# Shaping a minibinder for a DNA ligase D phosphoesterase domain

The target was a DNA ligase D 3'-phosphoesterase domain-containing protein: MARARFVVHEHAARRAGLHYDLRIEMDGVLKDWAFRKPPPIEPGVKRYGVQQEDHDLSWLDFEGEIKEGYGAGTMKIWDKGEYELLEMDKEKMVLRLYGSKLRGRYILLRFKDGWLFFKTGV

The starting design was a 67-residue minibinder with three helices: RRPSPAEEMYRLMDLVGDQAQLLSDAQFRAYRAGRPPPDLSPADARRLRRLLRAYRRAARRRERRAR

Computed backbone of the complex, before any changes:
């Protein structure tokens, strides 16, 4: 299966505060979800977050200061790597992540007006 | 100091997440299917419903402010 890229940014935003952006390369853009806490490294933890606007692929390697606008603040790569898409429908993505921190089988799952992100083990 | 809409949205995300991870698989599947969750106390059901409504309102306010 073809592998694509992902990144998780730690975003210390001046307006919104600290949050974590999961960005997944798909269809020529980064699909984007924001969470209050870091994605879980172990099973048994679910993060709830919001899907955001697609981002340009240039964000995959970005670190630094965002000087102006809604997202002004600092951004640091918290994890990155490749992923394989195992299953997908409108409300669910099953991924195998090959990051430095996020490794193994994960689910992104629509839940009411947001999304859950969690590790399912192997 | 009063939190911004985005800060409130992120706080409510945490609270929803904390409650959602306590759900059994059966309860979770029922919620996703739009069915009443089995064996969930009325108090827990009300708490989650209130959190989800508050989250939606904060997320909508955050969207309006981000323009």
């Amino acid at each position: 299966m073809a592998r694509a890229r992902f990144v998780v940014h730690e975003h210390a935003a001046r307006r919104a505060g600290l949050h974590y952006d999961l960005r997944i390369e798909m269809d020529g853009v980064l699909k984007d979800w924001a969470f209050r806490k870091p994605p879980p490294i172990e099973p048994g933890v679910k993060r709830y977050g919001v899907q955001q606007e697609d981002h340009d692929l240039s964000w995959l390697d970005f670190e630094g200061e965002i000087k102006e606008g809604y997202g002004a603040g600092t951004m640091k790569i918290w994890d990155k790597g490749e992923y394989e898409l195992l299953e997908m429908d409108k409300e669910k993505m099953v991924l195998r992540l090959y990051g430095s921190k996020l490794r193994g089988r994960y689910i992104l799952l629509r839940f009411k007006d947001g999304w859950l992100f969690f590790k399912t083990g192997v | 100091r009063r939190p911004s809409p985005a800060e409130e949205m992120y706080r409510l995300m945490d609270l929803v997440g904390d409650q959602a991870q306590l759900l059994s698989d059966a309860q979770f599947r029922a919620y996703r299917a739009g069915r009443p969750p089995p064996d969930l106390s009325p108090a827990d059901a009300r708490r989650l419903r209130r959190l989800l409504r508050a989250y939606r309102r904060a997320a909508r306010r955050r969207e309006r402010r981000a323009r």

The site spanned several target strands and their neighbouring loops. Binder helix 1 lay across target residues including H19, F35, Y48 and V50. Helix 2 covered a hydrophobic patch formed by the target's L109, F111 and L116, while helix 3 reached its K112, D113 and Y70.

All structures and outcomes here were predicted by a model, and none was measured in an experiment. Each mutant was built on the best design so far, called the template, and compared with it.

## Polar links and aromatic contacts

The first mutant swapped E to W at position 7 and R to M at position 32. Predicted affinity fell sharply. On helix 2, R32 had formed a salt bridge with target E91 and a hydrogen bond to the backbone of target R110. Methionine rested against the hydrophobic patch but could supply neither link. On helix 1, W7 lost the contact that glutamate had made with target A16, so either swap could have contributed.

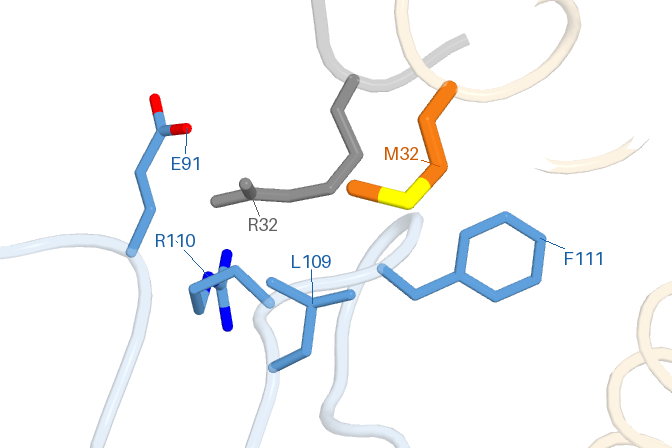
R to M at position 32 beside target E91, L109, R110 and F111, with the old side chain gray, the new one orange and target residues blue. These views use one predicted model apiece and draw its polar contacts as dashes; the description keeps to bonds found in a majority of the models.

Swapping Y to N at position 55 and R to Y at position 62, both on helix 3, gave a predicted loss. The ring of Y55 had lain against target Y48 and D113, whereas the smaller asparagine only grazed the surface. Position 62 traded a hydrogen bond with target Q52 for contact with target Y70, which apparently did not make up the difference.

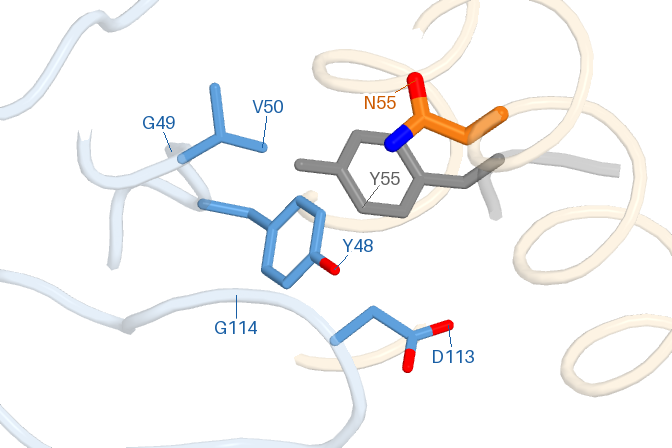
Y to N at position 55, with target Y48, V50 and D113.

With V to L at position 16 and F to N at position 28, the binder was far less likely to bind, by the model, and could not be placed reliably. V16 had touched target Y48, and F28 had covered target L109, F111 and L116. A polar amide probably suited that greasy patch poorly, though the larger leucine may also have interfered.

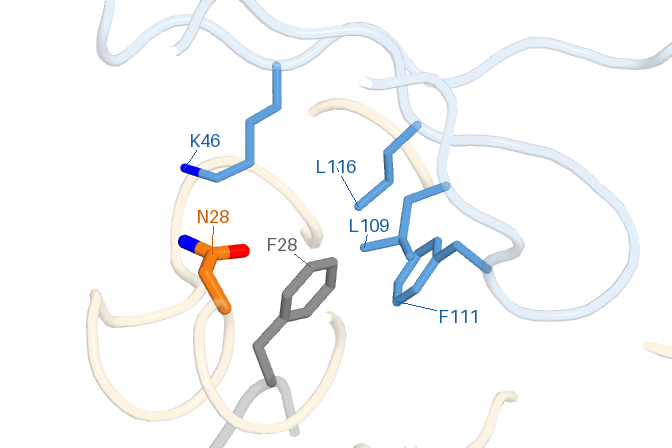
F to N at position 28, near target L109, F111 and L116.

## The middle of helix 1 and the target's F111

The next mutant combined M to A at position 13 with D to T at position 14, and it outperformed the template in silico. M13 had reached target F35, Y48, G49 and V50, while alanine met only Y48. Threonine gave up the aspartate's salt bridge to target K37. Although binder L52 picked up target F111, the contacts did not readily explain the gain. Both swaps were carried forward.

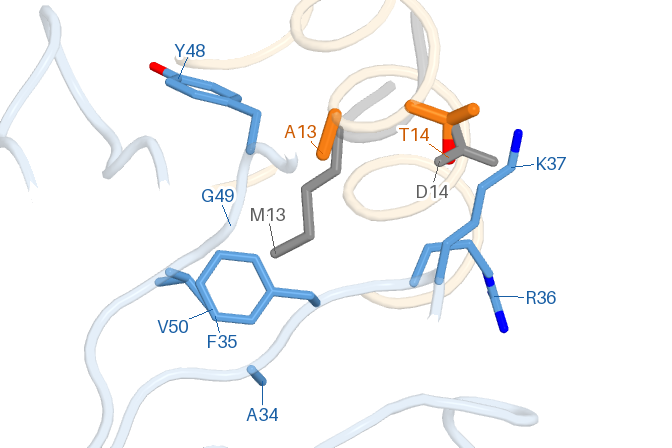
M to A at position 13 and D to T at position 14, with target F35, R36, K37, Y48 and V50.

A to L at position 13, paired with Y to I at position 31, brought a large predicted loss. The model found no dependable binding arrangement. Branched leucine may have fitted badly beside target Y48, where both alanine and flexible methionine had been accommodated. Alternatively, helix 2 may have needed the ring at position 31, which had leaned on target F111 and K112.

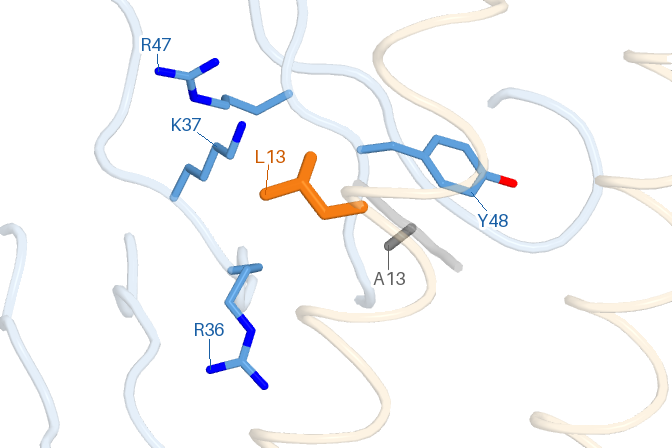
A to L at position 13, overlaid on the template's pose near target R36, K37 and Y48.

After swaps of Y to F at position 31 and R to A at position 65, predicted affinity rose. Phenylalanine shed the hydroxyl but kept a ring against target F111, a natural aromatic partner. Near the end of helix 3, R65 had made no stable contact, and alanine just brushed target Y70. The contribution of each could not be separated, and this mutant became the template.

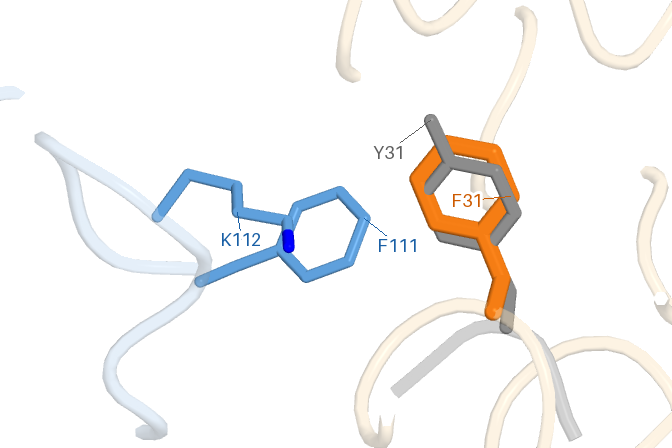
Y to F at position 31, next to target F111 and K112.

## Around the target's K46 and Y48

The mutant carrying A to R at position 20 and Q to S at position 21 underperformed badly in silico, with no trustworthy placement on the target. A20 had sat against target L116, and Q21 had hydrogen-bonded to the backbone of target K46. A long, charged arginine was plausibly hard to fit where a methyl group had met a hydrophobic surface.

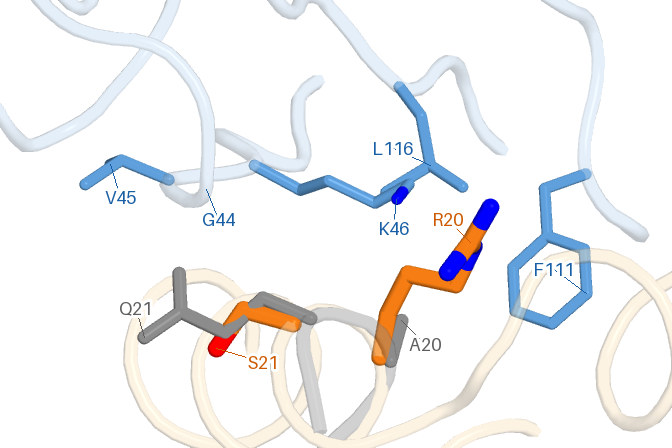
A to R at position 20 and Q to S at position 21, overlaid on the template's pose near target K46, F111 and L116.

Q to S at position 21 then appeared with Y to M at position 55, leaving predicted affinity about level and the template unchanged. Serine preserved the hydrogen bond to target K46, and methionine retained contact with target Y48, though not D113. Since serine was tolerated here, arginine at position 20 became the likelier cause of the preceding loss.

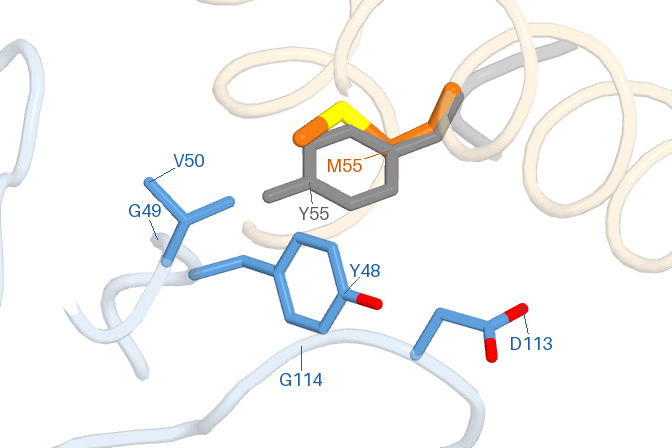
Y to M at position 55, alongside target Y48, G49 and D113.

## The surface by target H19 and the surrounding contacts

Changing Y to F at position 10 and F to L at position 28 produced a predicted gain, and both swaps joined the template. F10 met the same target residues as tyrosine had, H19, A34, F35 and R36, suggesting that the hydroxyl was dispensable. L28 let go of target L109 but kept a nonpolar side chain on F111 and L116. Binder Y55 also lost a hydrogen bond to the backbone of target G49, so the contacts gave no clear reason for the improvement.

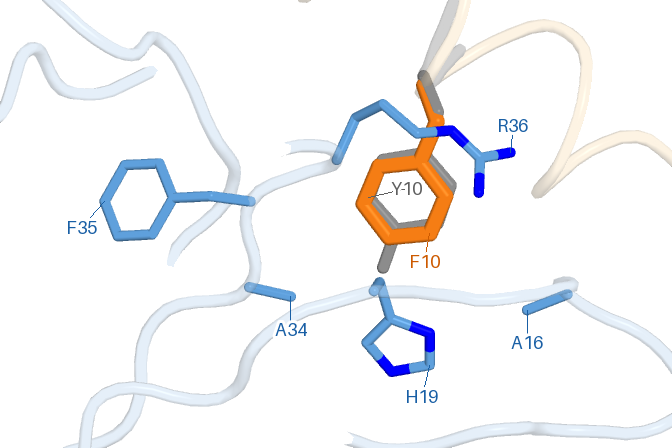
Y to F at position 10, among target H19, A34, F35 and R36.

Next came F to W at position 10 and T to Y at position 14, and predicted affinity dropped steeply. Tryptophan kept the ring's neighbours and added a hydrogen bond to the backbone of target A16, while tyrosine settled against target K37. However, binder S4 lost its hydrogen bond to the backbone of target R15. The added bulk may have disturbed the seating of helix 1, despite the new contacts.

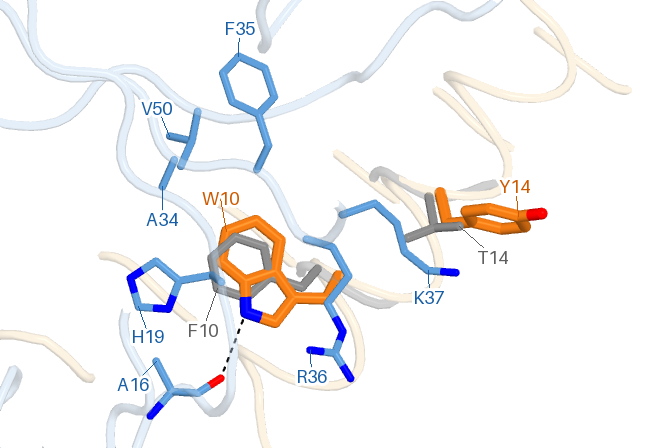
F to W at position 10 and T to Y at position 14, with target A16, H19, F35, R36 and K37.

A mutant with Q to A at position 21 and S to P at position 41 was about as likely to bind as the template, by the model, and was not kept. Alanine still touched target K46 but lost the backbone hydrogen bond and the contact with target V45, so neither seemed essential. Position 41, in a binder loop, had no lasting contact with the target in either form.

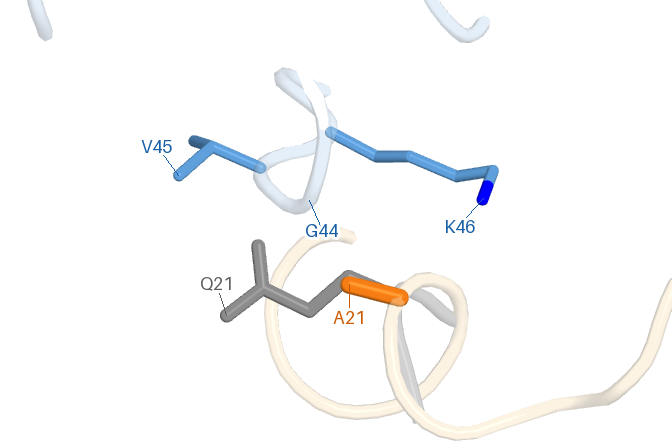
Q to A at position 21, by target G44, V45 and K46.

L to Y at position 48 together with Y to F at position 55 made little difference in silico, and the template stood. The binder's new tyrosine rested on target F111, which leucine had only skimmed. F55 held on to target Y48 and D113 and added V50, suggesting that packing mattered more at this position than the hydroxyl did.

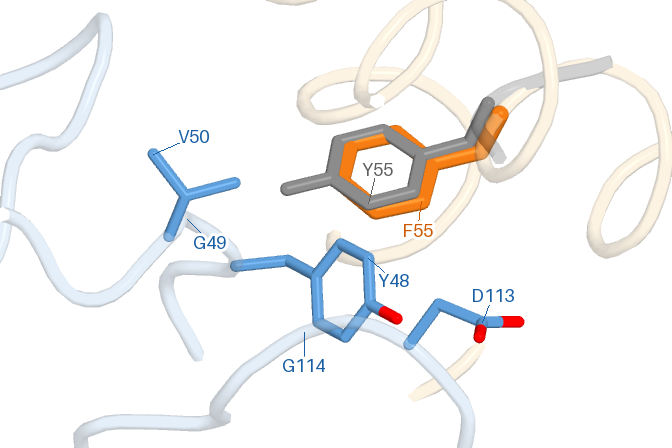
Y to F at position 55, facing target Y48, V50 and D113.

When F to L at position 10 was combined with L to Q at position 52, predicted affinity fell. L10 reached the same target residues as phenylalanine, though perhaps less snugly, and binder S4 and A6 lost their respective contacts with target R15 and A16. The new glutamine hydrogen-bonded to target Y48, but placing a polar group against target F111 may have carried a cost.

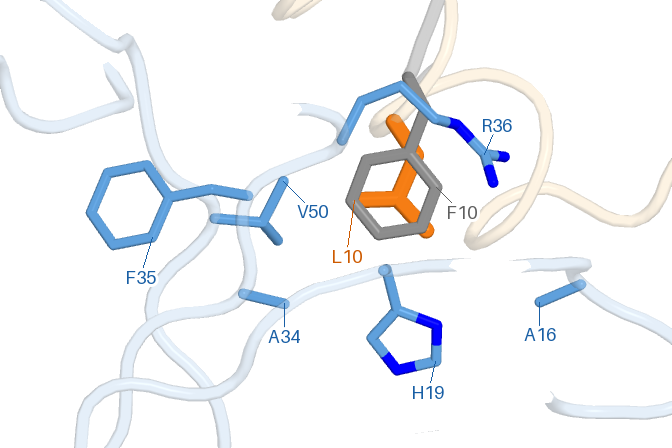
F to L at position 10, with target H19, A34, F35 and R36.

## The hydrophobic patch and the edges of the site

Swapping L to I at position 28 and R to H at position 62 yielded no clear predicted gain or loss, so neither was retained. Isoleucine stayed on target F111 while exchanging L116 for K46. Histidine gave up the hydrogen bond to target Q52 and lay against target Y70. Tyrosine had made the same trade earlier, which hinted that asparagine at position 55 had been that mutant's main problem.

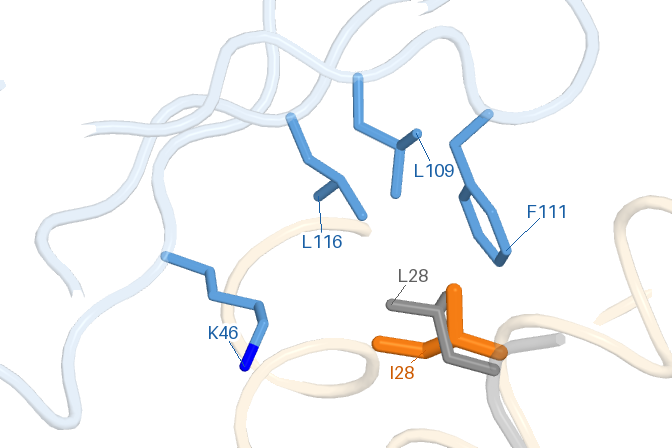
L to I at position 28, near target K46, F111 and L116.

Q to Y at position 21 with Y to M at position 55 made binding much less likely, by the model. The binder shifted: Y21 met target Y48 instead of V45 and K46, M55 had no consistent partner, and contacts with target R15 and A16 disappeared. Methionine had been tolerated alongside serine at position 21, so the bulky tyrosine, or its pairing with methionine, was the probable cause.

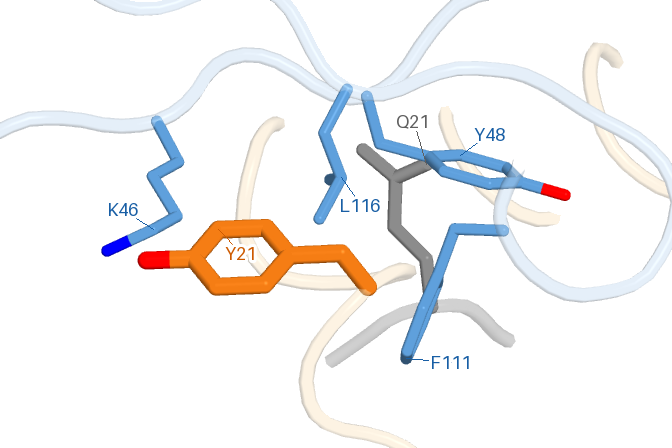
Q to Y at position 21, with the old binder overlaid on the new pose beside target K46, Y48 and F111.

The pair M to L at position 9 and R to L at position 56 underperformed by a wide margin in silico, leaving no reliable model of the complex. M9 had contacted target V50, and R56 had formed a salt bridge with target D113. Leucine could not replace that charge pairing, and at position 9 it may have lacked methionine's reach. Neither swap was tested alone.

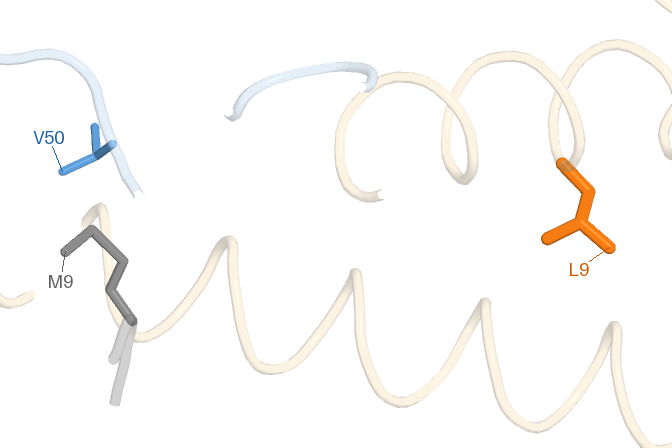
M to L at position 9, overlaid on the template's pose next to target V50.

A to V at position 20 and R to F at position 32 led to a large predicted loss. Valine touched target K46 instead of L116. Phenylalanine spread over the hydrophobic patch but gave up the links to target E91 and R110, and the binder's contacts with target R15 and A16 also vanished. As with methionine at position 32, nonpolar packing seemed a poor substitute for arginine, although both mutants carried a second swap.

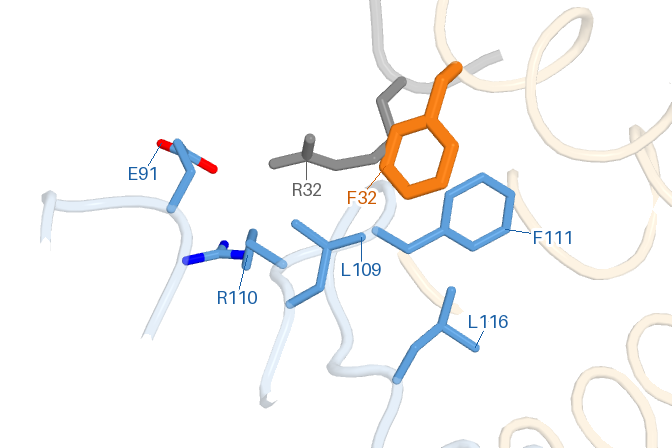
R to F at position 32, with target E91, L109, R110, F111 and L116.

## The whole interface

The best design carried six swaps: Y to F at position 10, M to A at 13, D to T at 14, F to L at 28, Y to F at 31 and R to A at 65. It far outperformed the starting design in silico, and its interface was modelled with confidence.

Its sequence was: RRPSPAEEMFRLATLVGDQAQLLSDAQLRAFRAGRPPPDLSPADARRLRRLLRAYRRAARRRERAAR

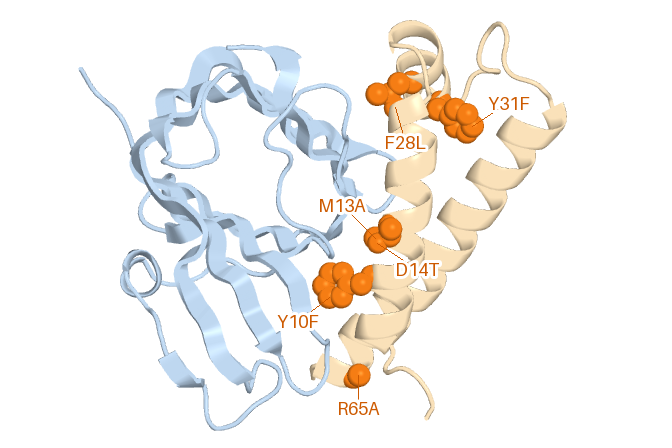
The final complex, with the target pale blue, the binder pale orange and side chains that differ from the start as orange spheres.

On helix 1, the predictions favored phenylalanine at position 10 against target H19 and F35, methionine at 9, and compact residues at 13, 14, 16 and 20. Position 21 accepted glutamine, serine or alanine. Around target F111, they favored leucine or isoleucine at binder position 28, phenylalanine at 31 and leucine at 52. An aromatic ring at 55 suited target Y48, with methionine tolerated in one pairing. Arginines at 32 and 56 supplied the charges to match target E91 and D113.

Because the swaps came in pairs, the cautions remained inferences: avoid extra bulk along the contact face of helix 1, polar amides at 28, 52 or 55, and nonpolar replacements for those two arginines. Overall, the predictions favored modestly sized hydrophobic side chains across the target's strands, with the salt bridges to E91 and D113 left intact.